Designing a minibinder for a CARDB domain-containing protein

A phenylalanine on a beta strand offers its aromatic ring to the binder at this site, amid neighbouring strands that mix hydrophobic and polar side chains. The target is a CARDB domain-containing protein from Pseudomonadota, and the sequence may represent just one of its domains.

Target sequence: MASGTLGQADLAATTNTAVYTVPAGKVASFNVNVLNRTTSNVTVRMAISATSSPTNSEFLEYEATVPANGVMERTGLVASAGKNLVIYASSTGVSVNVFGFEE

The starting binder, the first lead, is a helical protein of 64 residues: SMREKLIKFADAMIENAKKQPINKKLYEVNLRQFENMFERFGGEEDKDVLEDFKRRLEEAFKKQ

Backbone model:
């Protein structure tokens, strides 16, 4: 059972990134931190999806603004085996960190 | 045990925080997230883990 850091990424701009994929046979409970390291606003999409190309129903955040030096966070997310935490940012300079448990 | 999981969770968050830029909002988010985890899974006997996390988190964001 993993506990701690489940995923990390420095995002490419305008690109879907699967920051964390729940392993086969596991269910994950996790928190997500999205840090904007830049001095400009960025927009972010966040989804839990079976693929790296989320459908509309899979988004948790869609074009949400993360202010300069700000943080967007989600706490207490749960996802089953094979699901991906997919994050998209409008620009570079965005860090994603995922902390949690797999059981 | 759940105490061991809380300690591992705390350690991971602190190691990550040491590598992050100085950011008050990130500090606040990390603190809130660990406190929430502690509320859900910790007990009175684990308060030392919470207090240790708080001290370590403050240090991580002061030394960067």
């Amino acid at each position: 059972m993993a506990s701690g850091t489940l995923g990390q990424a420095d995002l490419a701009a305008t690109t879907n990134t699967a920051v964390y994929t729940v392993p086969a046979g596991k269910v994950a409970s996790f928190n997500v931190n999205v840090l904007n390291r830049t001095t400009s606003n960025v927009t972010v999409r966040m989804a839990i999806s079976a693929t790296s190309s989320p459908t509309n129903s899979e988004f948790l955040e869609y074009e949400a603004t993360v202010p300069a030096n700000g943080v967007m966070e989600r706490t207490g997310l749960v996802a089953s085996a094979g699901k991906n935490l997919v994050i998209y940012a409008s620009s570079t300079g965005v860090s994603v960190n995922v902390f949690g448990f797999e059981e | 045990s759940m105490r061991e999981k809380l300690i591992k969770f705390a350690d991971a968050m602190i190691e990550n925080a040491k590598k992050q830029p100085i950011n008050k909002k990130l500090y606040e988010v990390n603190l809130r997230q660990f406190e929430n985890m502690f509320e859900r899974f910790g007990g009175e006997e684990d308060k030392d883990v919470l207090e240790d996390f708080k001290r370590r988190l403050e240090e991580a964001f002061k030394k960067q």

All structures and binding effects described here are computed predictions, and none has been measured. Each variant makes one substitution in the current lead, the best design so far.

What happens with Asn23→Gln, in the loop between the binder's first two helices?

Prediction: The variant ranks far lower than the starting design. Asn23 hydrogen-bonds to the backbone of target Asn69, whereas the glutamine variant cannot be placed reliably on the target. The amide is retained, so the extra methylene may carry it beyond its partner.

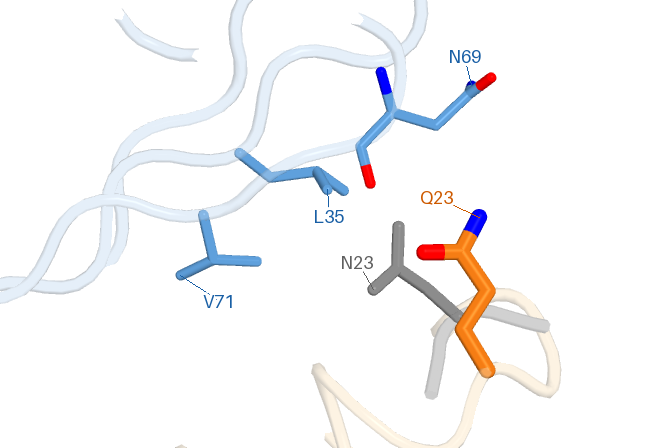
Binder Asn23→Gln is shown with the old side chain in gray, the new one in orange and target Leu35, Asn69 and Val71 in blue. Only one of the repeated predictions is pictured each time, with dashes for its possible hydrogen bonds; a bond that most other predictions lack is treated as absent in the text.

How does Leu26→Met in the binder's second helix fare?

Prediction: It gives a poorer predicted binder. Leu26 rests against target Val71, and with methionine the binding arrangement becomes uncertain. A branched leucine may hold this hydrophobic contact better than a flexible chain.

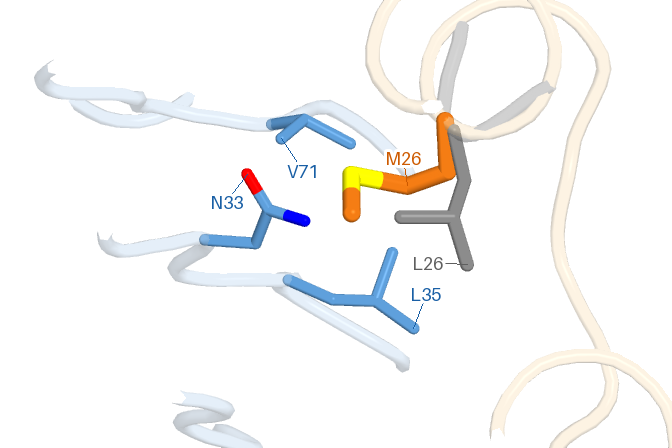
Binder Leu26→Met, laid onto the earlier design's pose, appears with target Asn33, Leu35 and Val71.

What does Val29→Ala do, a turn further along that helix?

Prediction: It is predicted to be damaging. Val29 lies against target Val71 and Glu73, while alanine only grazes them and Asn33. Binder Gln33 gains a hydrogen bond to the backbone of target Val32, apparently too little to offset the lost packing.

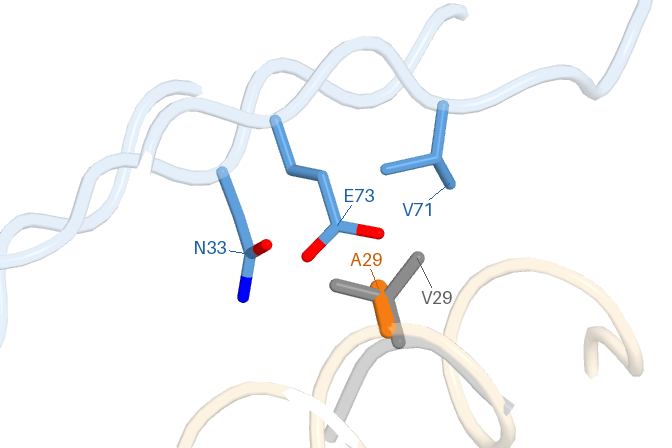
Binder Val29→Ala is shown with target Asn33, Val71 and Glu73.

What follows from Asn16→Ile in the binder's first helix?

Prediction: The variant is much less likely to bind, by the model. Asn16 hydrogen-bonds to target Asn97 and leans on Phe99, but no dependable complex emerges with isoleucine. A bulkier, wholly nonpolar side chain may fit this partly polar spot badly.

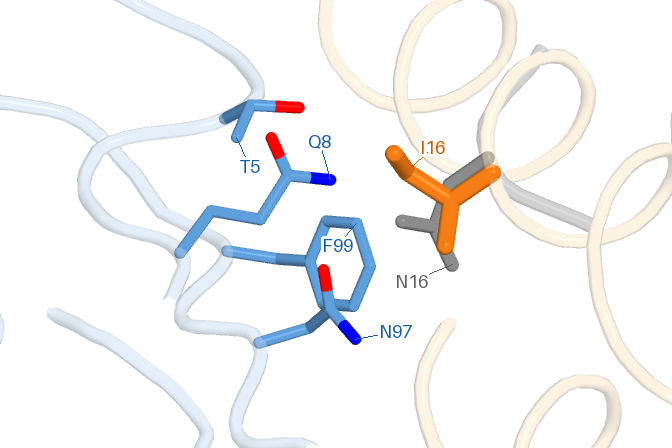
Binder Asn16→Ile appears with target Thr5, Gln8, Asn97 and Phe99.

What about Phe61→Lys in the binder's third helix?

Prediction: It ranks lower, and the starting design remains the current lead. Phe61 has no persistent contact with the target, yet the lysine variant's placement is uncertain. Interface contacts do not explain this, though the ring may support the binder's own fold.

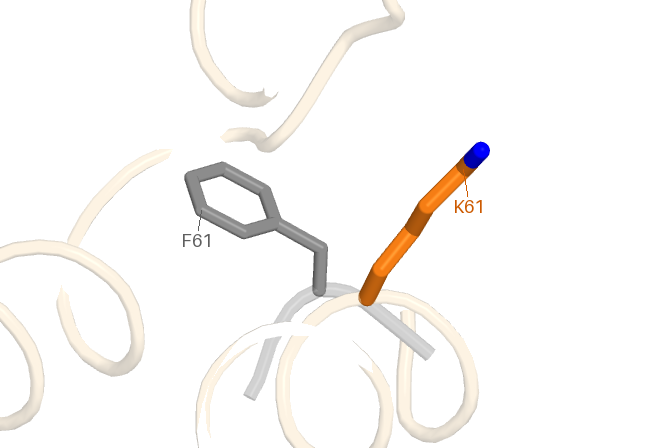
Binder Phe61→Lys is shown with no target residue close enough to draw.

How does Lys8→Glu in the binder's first helix compare?

Prediction: It is predicted to be advantageous, and the variant becomes the current lead. Lysine only brushes target Ser3, in the loop near the target's amino terminus, whereas glutamate hydrogen-bonds to it. A carboxylate is a good hydrogen-bond acceptor, and this gain plausibly outweighs the contact lost between binder Met37 and target Phe101.

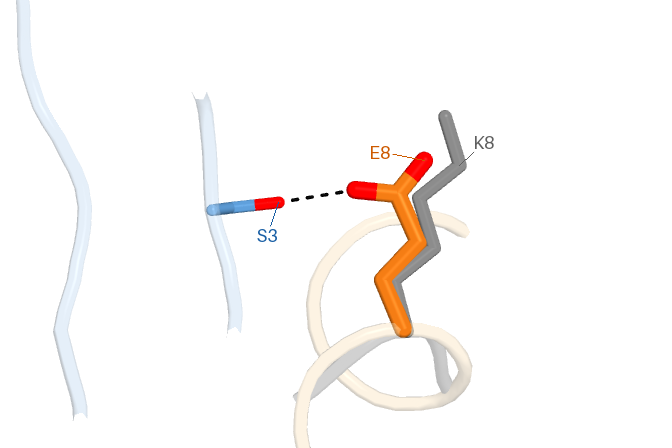
Binder Lys8→Glu appears beside target Ser3.

What does Val29→Ala do now that the binder carries Glu8?

Prediction: Predicted affinity decreases sharply. Alanine again gives up valine's packing against target Val71 and Glu73 for glancing contacts. Binder Met37 regains target Phe101, but binder Phe9 loses that ring and binder Gln33 stops packing against target Thr75. In both backgrounds, a methyl group seems too small here.

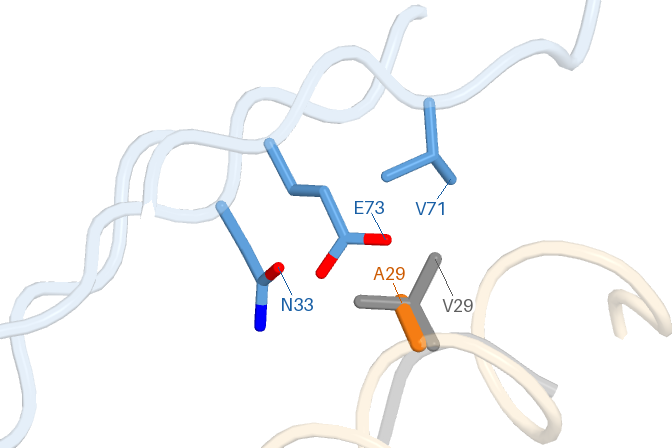
Binder Val29→Ala is drawn with target Asn33, Val71 and Glu73.

What is the effect of Gln20→Phe in the loop after the binder's first helix?

Prediction: The variant is a much poorer predicted binder. Glutamine lightly touches target Leu35, Ser95 and Asn97, while phenylalanine skims only Ser95. Binder Pro21 also loses target Leu35, and binder Phe9 loses target Phe101, suggesting that the ring shifts the binder without finding useful packing of its own.

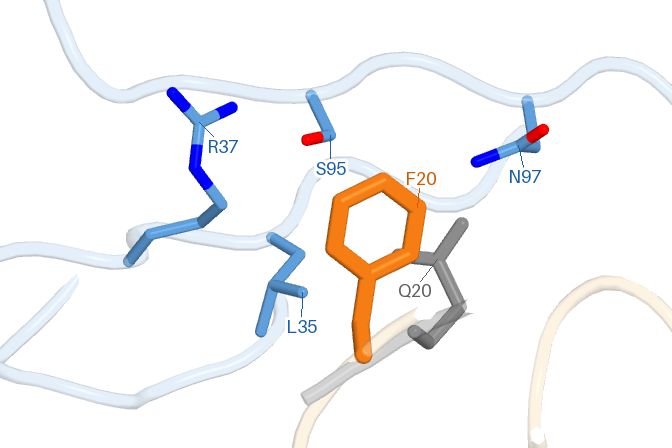
Binder Gln20→Phe appears with target Leu35, Arg37, Ser95 and Asn97.

How does Asn16→Thr in the binder's first helix fare?

Prediction: It ranks higher, so Thr16 joins Glu8 in the current lead. The hydrogen bond to target Asn97 gives way to packing, the contact with target Phe99 remains, and binder Ala12 gains target Thr5 and Phe99. Threonine is branched like isoleucine but smaller and partly polar, which may let the helix settle more snugly.

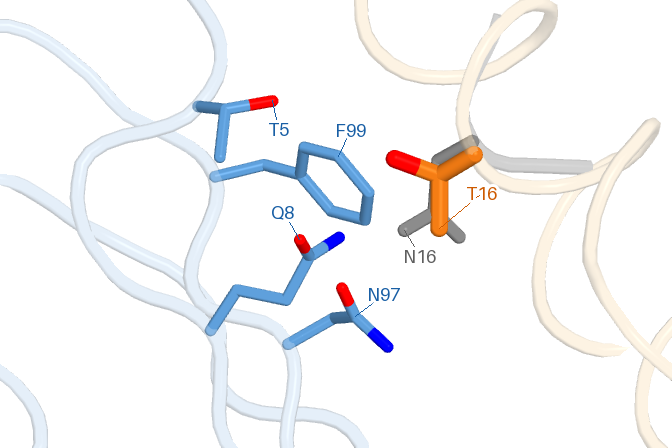
Binder Asn16→Thr is shown with target Thr5, Gln8, Asn97 and Phe99.

What does Leu26→Met do in this lead's second helix?

Prediction: It is predicted to be strongly damaging. Methionine keeps leucine's contact with target Val71 and also reaches Leu35, while binder Lys5 and Phe9 gain target Phe101 and Phe99, respectively. However, binder Pro21 loses target Leu35 and Arg37, and binder Thr16 loses target Asn97. The longer chain may displace the neighbouring binder loop.

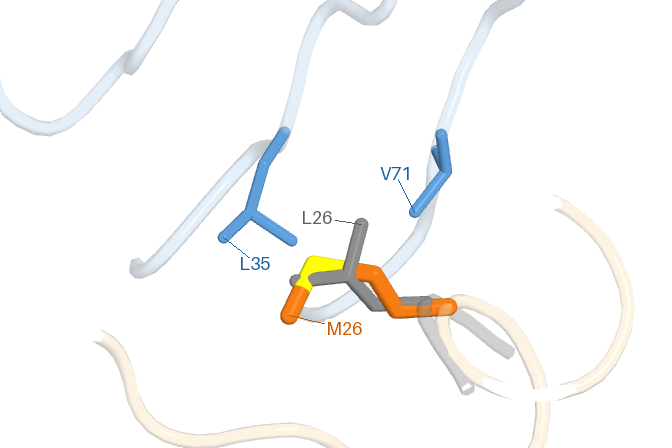
Binder Leu26→Met appears with target Leu35 and Val71.

What happens with Ala12→Thr in the binder's first helix?

Prediction: The variant ranks far lower. Alanine nestles against target Gly4, Thr5 and Phe99, and threonine drops the Phe99 contact. Binder Met37 gains target Phe101, but binder Thr16, Pro21 and Gln33 lose their packing against target Asn97, Arg37 and Thr75, respectively. Extra bulk in a tight space may pry the surfaces apart.

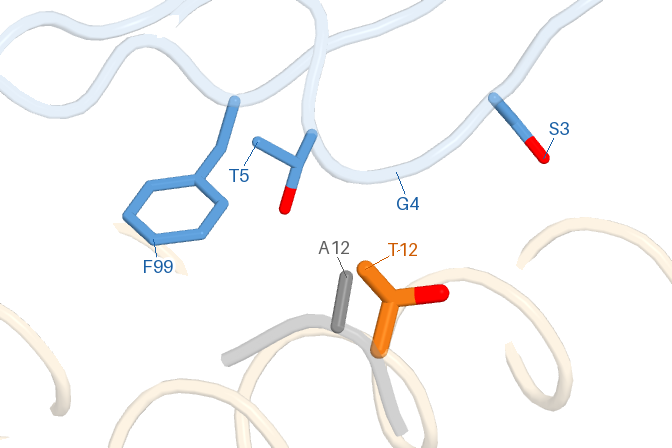
Binder Ala12→Thr is shown with target Ser3, Gly4, Thr5 and Phe99.

What about Asn30→Thr in the binder's second helix?

Prediction: Binding is much less likely, by the model. Asparagine only just reaches target Asn33, and threonine makes no lasting contact. Binder Phe9 gains target Phe99, while binder Lys5 loses target Met1 and binder Pro21 loses target Leu35 and Arg37. The faint direct contact hardly explains so large an effect, which may instead reflect altered binder shape.

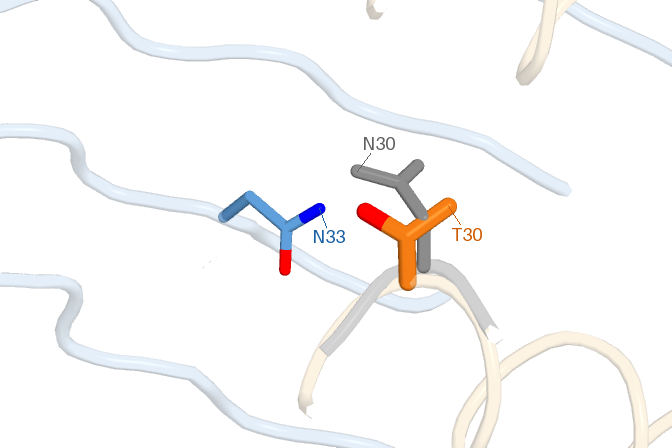
Binder Asn30→Thr appears beside target Asn33.

How does Thr16→Ser in the binder's first helix compare?

Prediction: Predicted affinity decreases. Serine stays against target Phe99 and replaces threonine's packing against Asn97 with a hydrogen bond. Binder Gln20 also gains contact with target Leu35 and a hydrogen bond to Ser95. Both serine and asparagine bond to target Asn97 yet rank below threonine, so the fit of threonine's methyl group probably matters more than that bond.

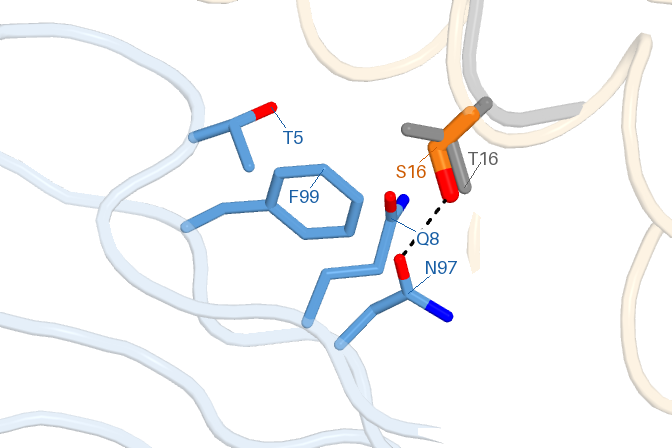
Binder Thr16→Ser is drawn with target Thr5, Gln8, Asn97 and Phe99.

What follows from Ala12→Ile in the same helix?

Prediction: The result is a far poorer predicted binder. Where alanine fits against target Gly4, Thr5 and Phe99, isoleucine leaves the complex without a reliable arrangement. Polar threonine and nonpolar isoleucine both fare badly, pointing to size or branching as the likely problem.

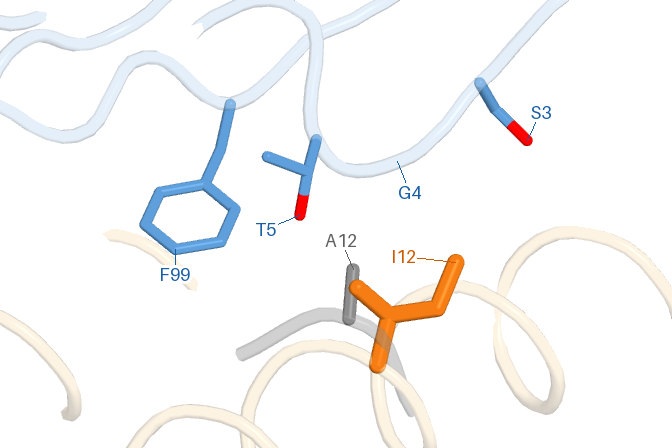
Binder Ala12→Ile appears with target Ser3, Gly4, Thr5 and Phe99.

What is the effect of Arg32→Tyr in the binder's second helix?

Prediction: It is predicted to be tolerated, ranking about level, and the current lead keeps arginine. A salt bridge to target Glu73 becomes packing against Glu73 and Thr75. Among other shifts, binder Gln33 trades its hydrogen bond to target Glu73 for bonds to Thr75 and the Val32 backbone. These gains and losses appear to balance.

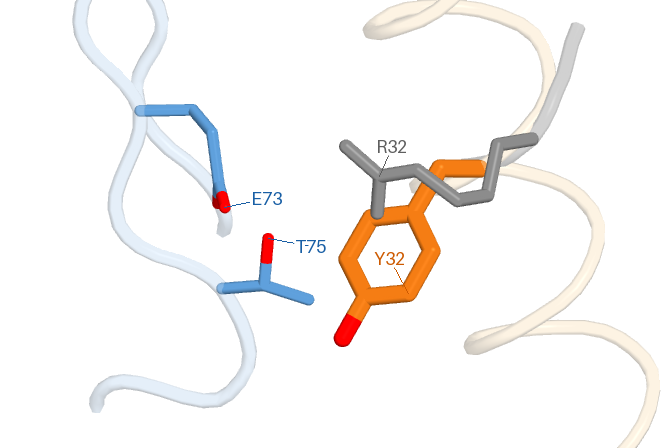
Binder Arg32→Tyr is shown with target Glu73 and Thr75.

How does Asn23→Leu in the loop before the binder's second helix fare?

Prediction: It ranks far lower. Leucine's side chain cannot make asparagine's hydrogen bond to the backbone of target Asn69, and the variant has no trustworthy placement. Together with the glutamine result, this suggests that both polarity and length matter here.

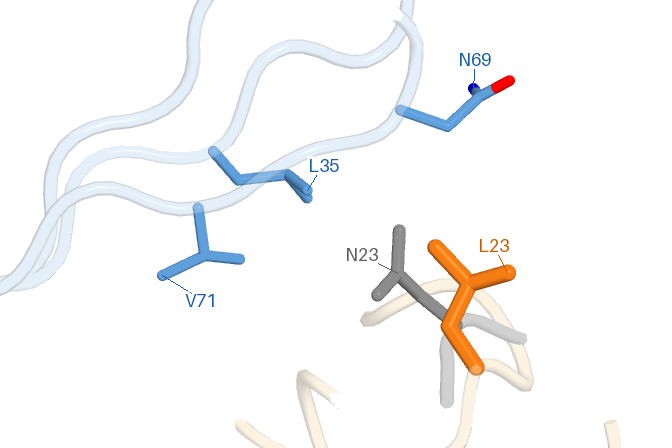
Binder Asn23→Leu appears with target Leu35, Asn69 and Val71.

What does Glu8→Gln do in the binder's first helix?

Prediction: Predicted affinity is essentially unchanged, and Glu8 stays. Glutamine keeps the hydrogen bond to target Ser3 and also packs against it, while binder Lys5 adds a backbone hydrogen bond to that serine. Hydrogen bonding, more than negative charge, seems to be what counts.

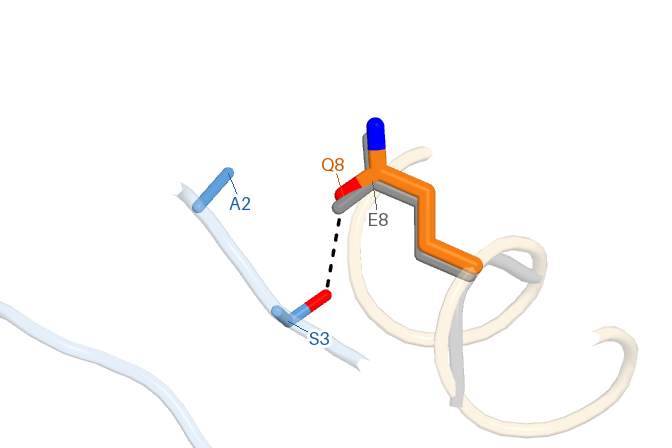
Binder Glu8→Gln is drawn with target Ala2 and Ser3.

What happens with Phe9→Ile in the same helix?

Prediction: The variant ranks far higher and becomes the current lead. Isoleucine meets target Gly100 and Phe101, just as phenylalanine does. Binder Met2 and Lys5 now reach target Phe101, and Lys5 also rests against target Ser3, although binder Thr16 loses target Asn97 and binder Pro21 loses target Arg37. The smaller hydrophobic side chain may let the start of the helix lie closer to the target.

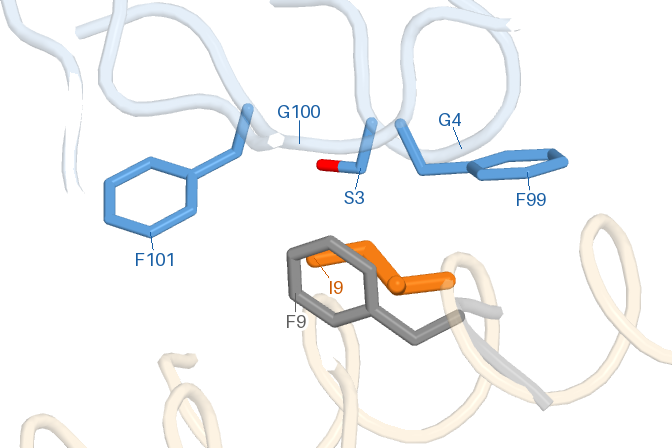
Binder Phe9→Ile appears with target Ser3, Gly4, Phe99, Gly100 and Phe101.

Which design ranks highest overall?

The design carrying Lys8→Glu, Asn16→Thr and Phe9→Ile ranks far above the start, and its interface is predicted with confidence. Its sequence is: SMREKLIEIADAMIETAKKQPINKKLYEVNLRQFENMFERFGGEEDKDVLEDFKRRLEEAFKKQ

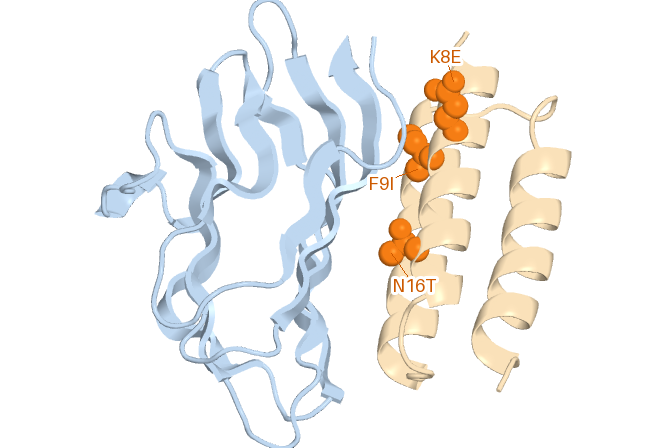
The whole final complex shows the target in pale blue, the binder in pale orange and the side chains changed from the start as orange spheres.

What does this target want from a binder?

Along the binder's first helix, the predictions favor compact side chains against the target's aromatic strand: isoleucine at position 9 against Gly100 and Phe101, alanine at 12 against Phe99 and the loop residues Gly4 and Thr5, and threonine at 16 against Phe99. Position 8 suits a hydrogen-bonding partner for target Ser3, either glutamate or glutamine. Binder Met13 also covers target Phe99, and binder Met2, Met37 and Phe41 gather around target Phe101, though no variant tests these positions.

In the binder's loop and second helix, the predictions favor Asn23 for the backbone of target Asn69, and branched, hydrophobic Leu26 and Val29 over target Val71. Binder position 32 accepts arginine or tyrosine beside target Glu73. Binder Pro21, against target Leu35, and binder Gln33, hydrogen-bonded across the target's strands, also form part of the modelled interface but are untested.

In the binder, the predictions argue against bulkier branched residues at 12, isoleucine or serine at 16, phenylalanine at 20, a longer or nonpolar side chain at 23, methionine at 26 and alanine at 29. They also favor keeping binder Asn30 over threonine and Phe61 over lysine, even though these positions make little or no contact with the target.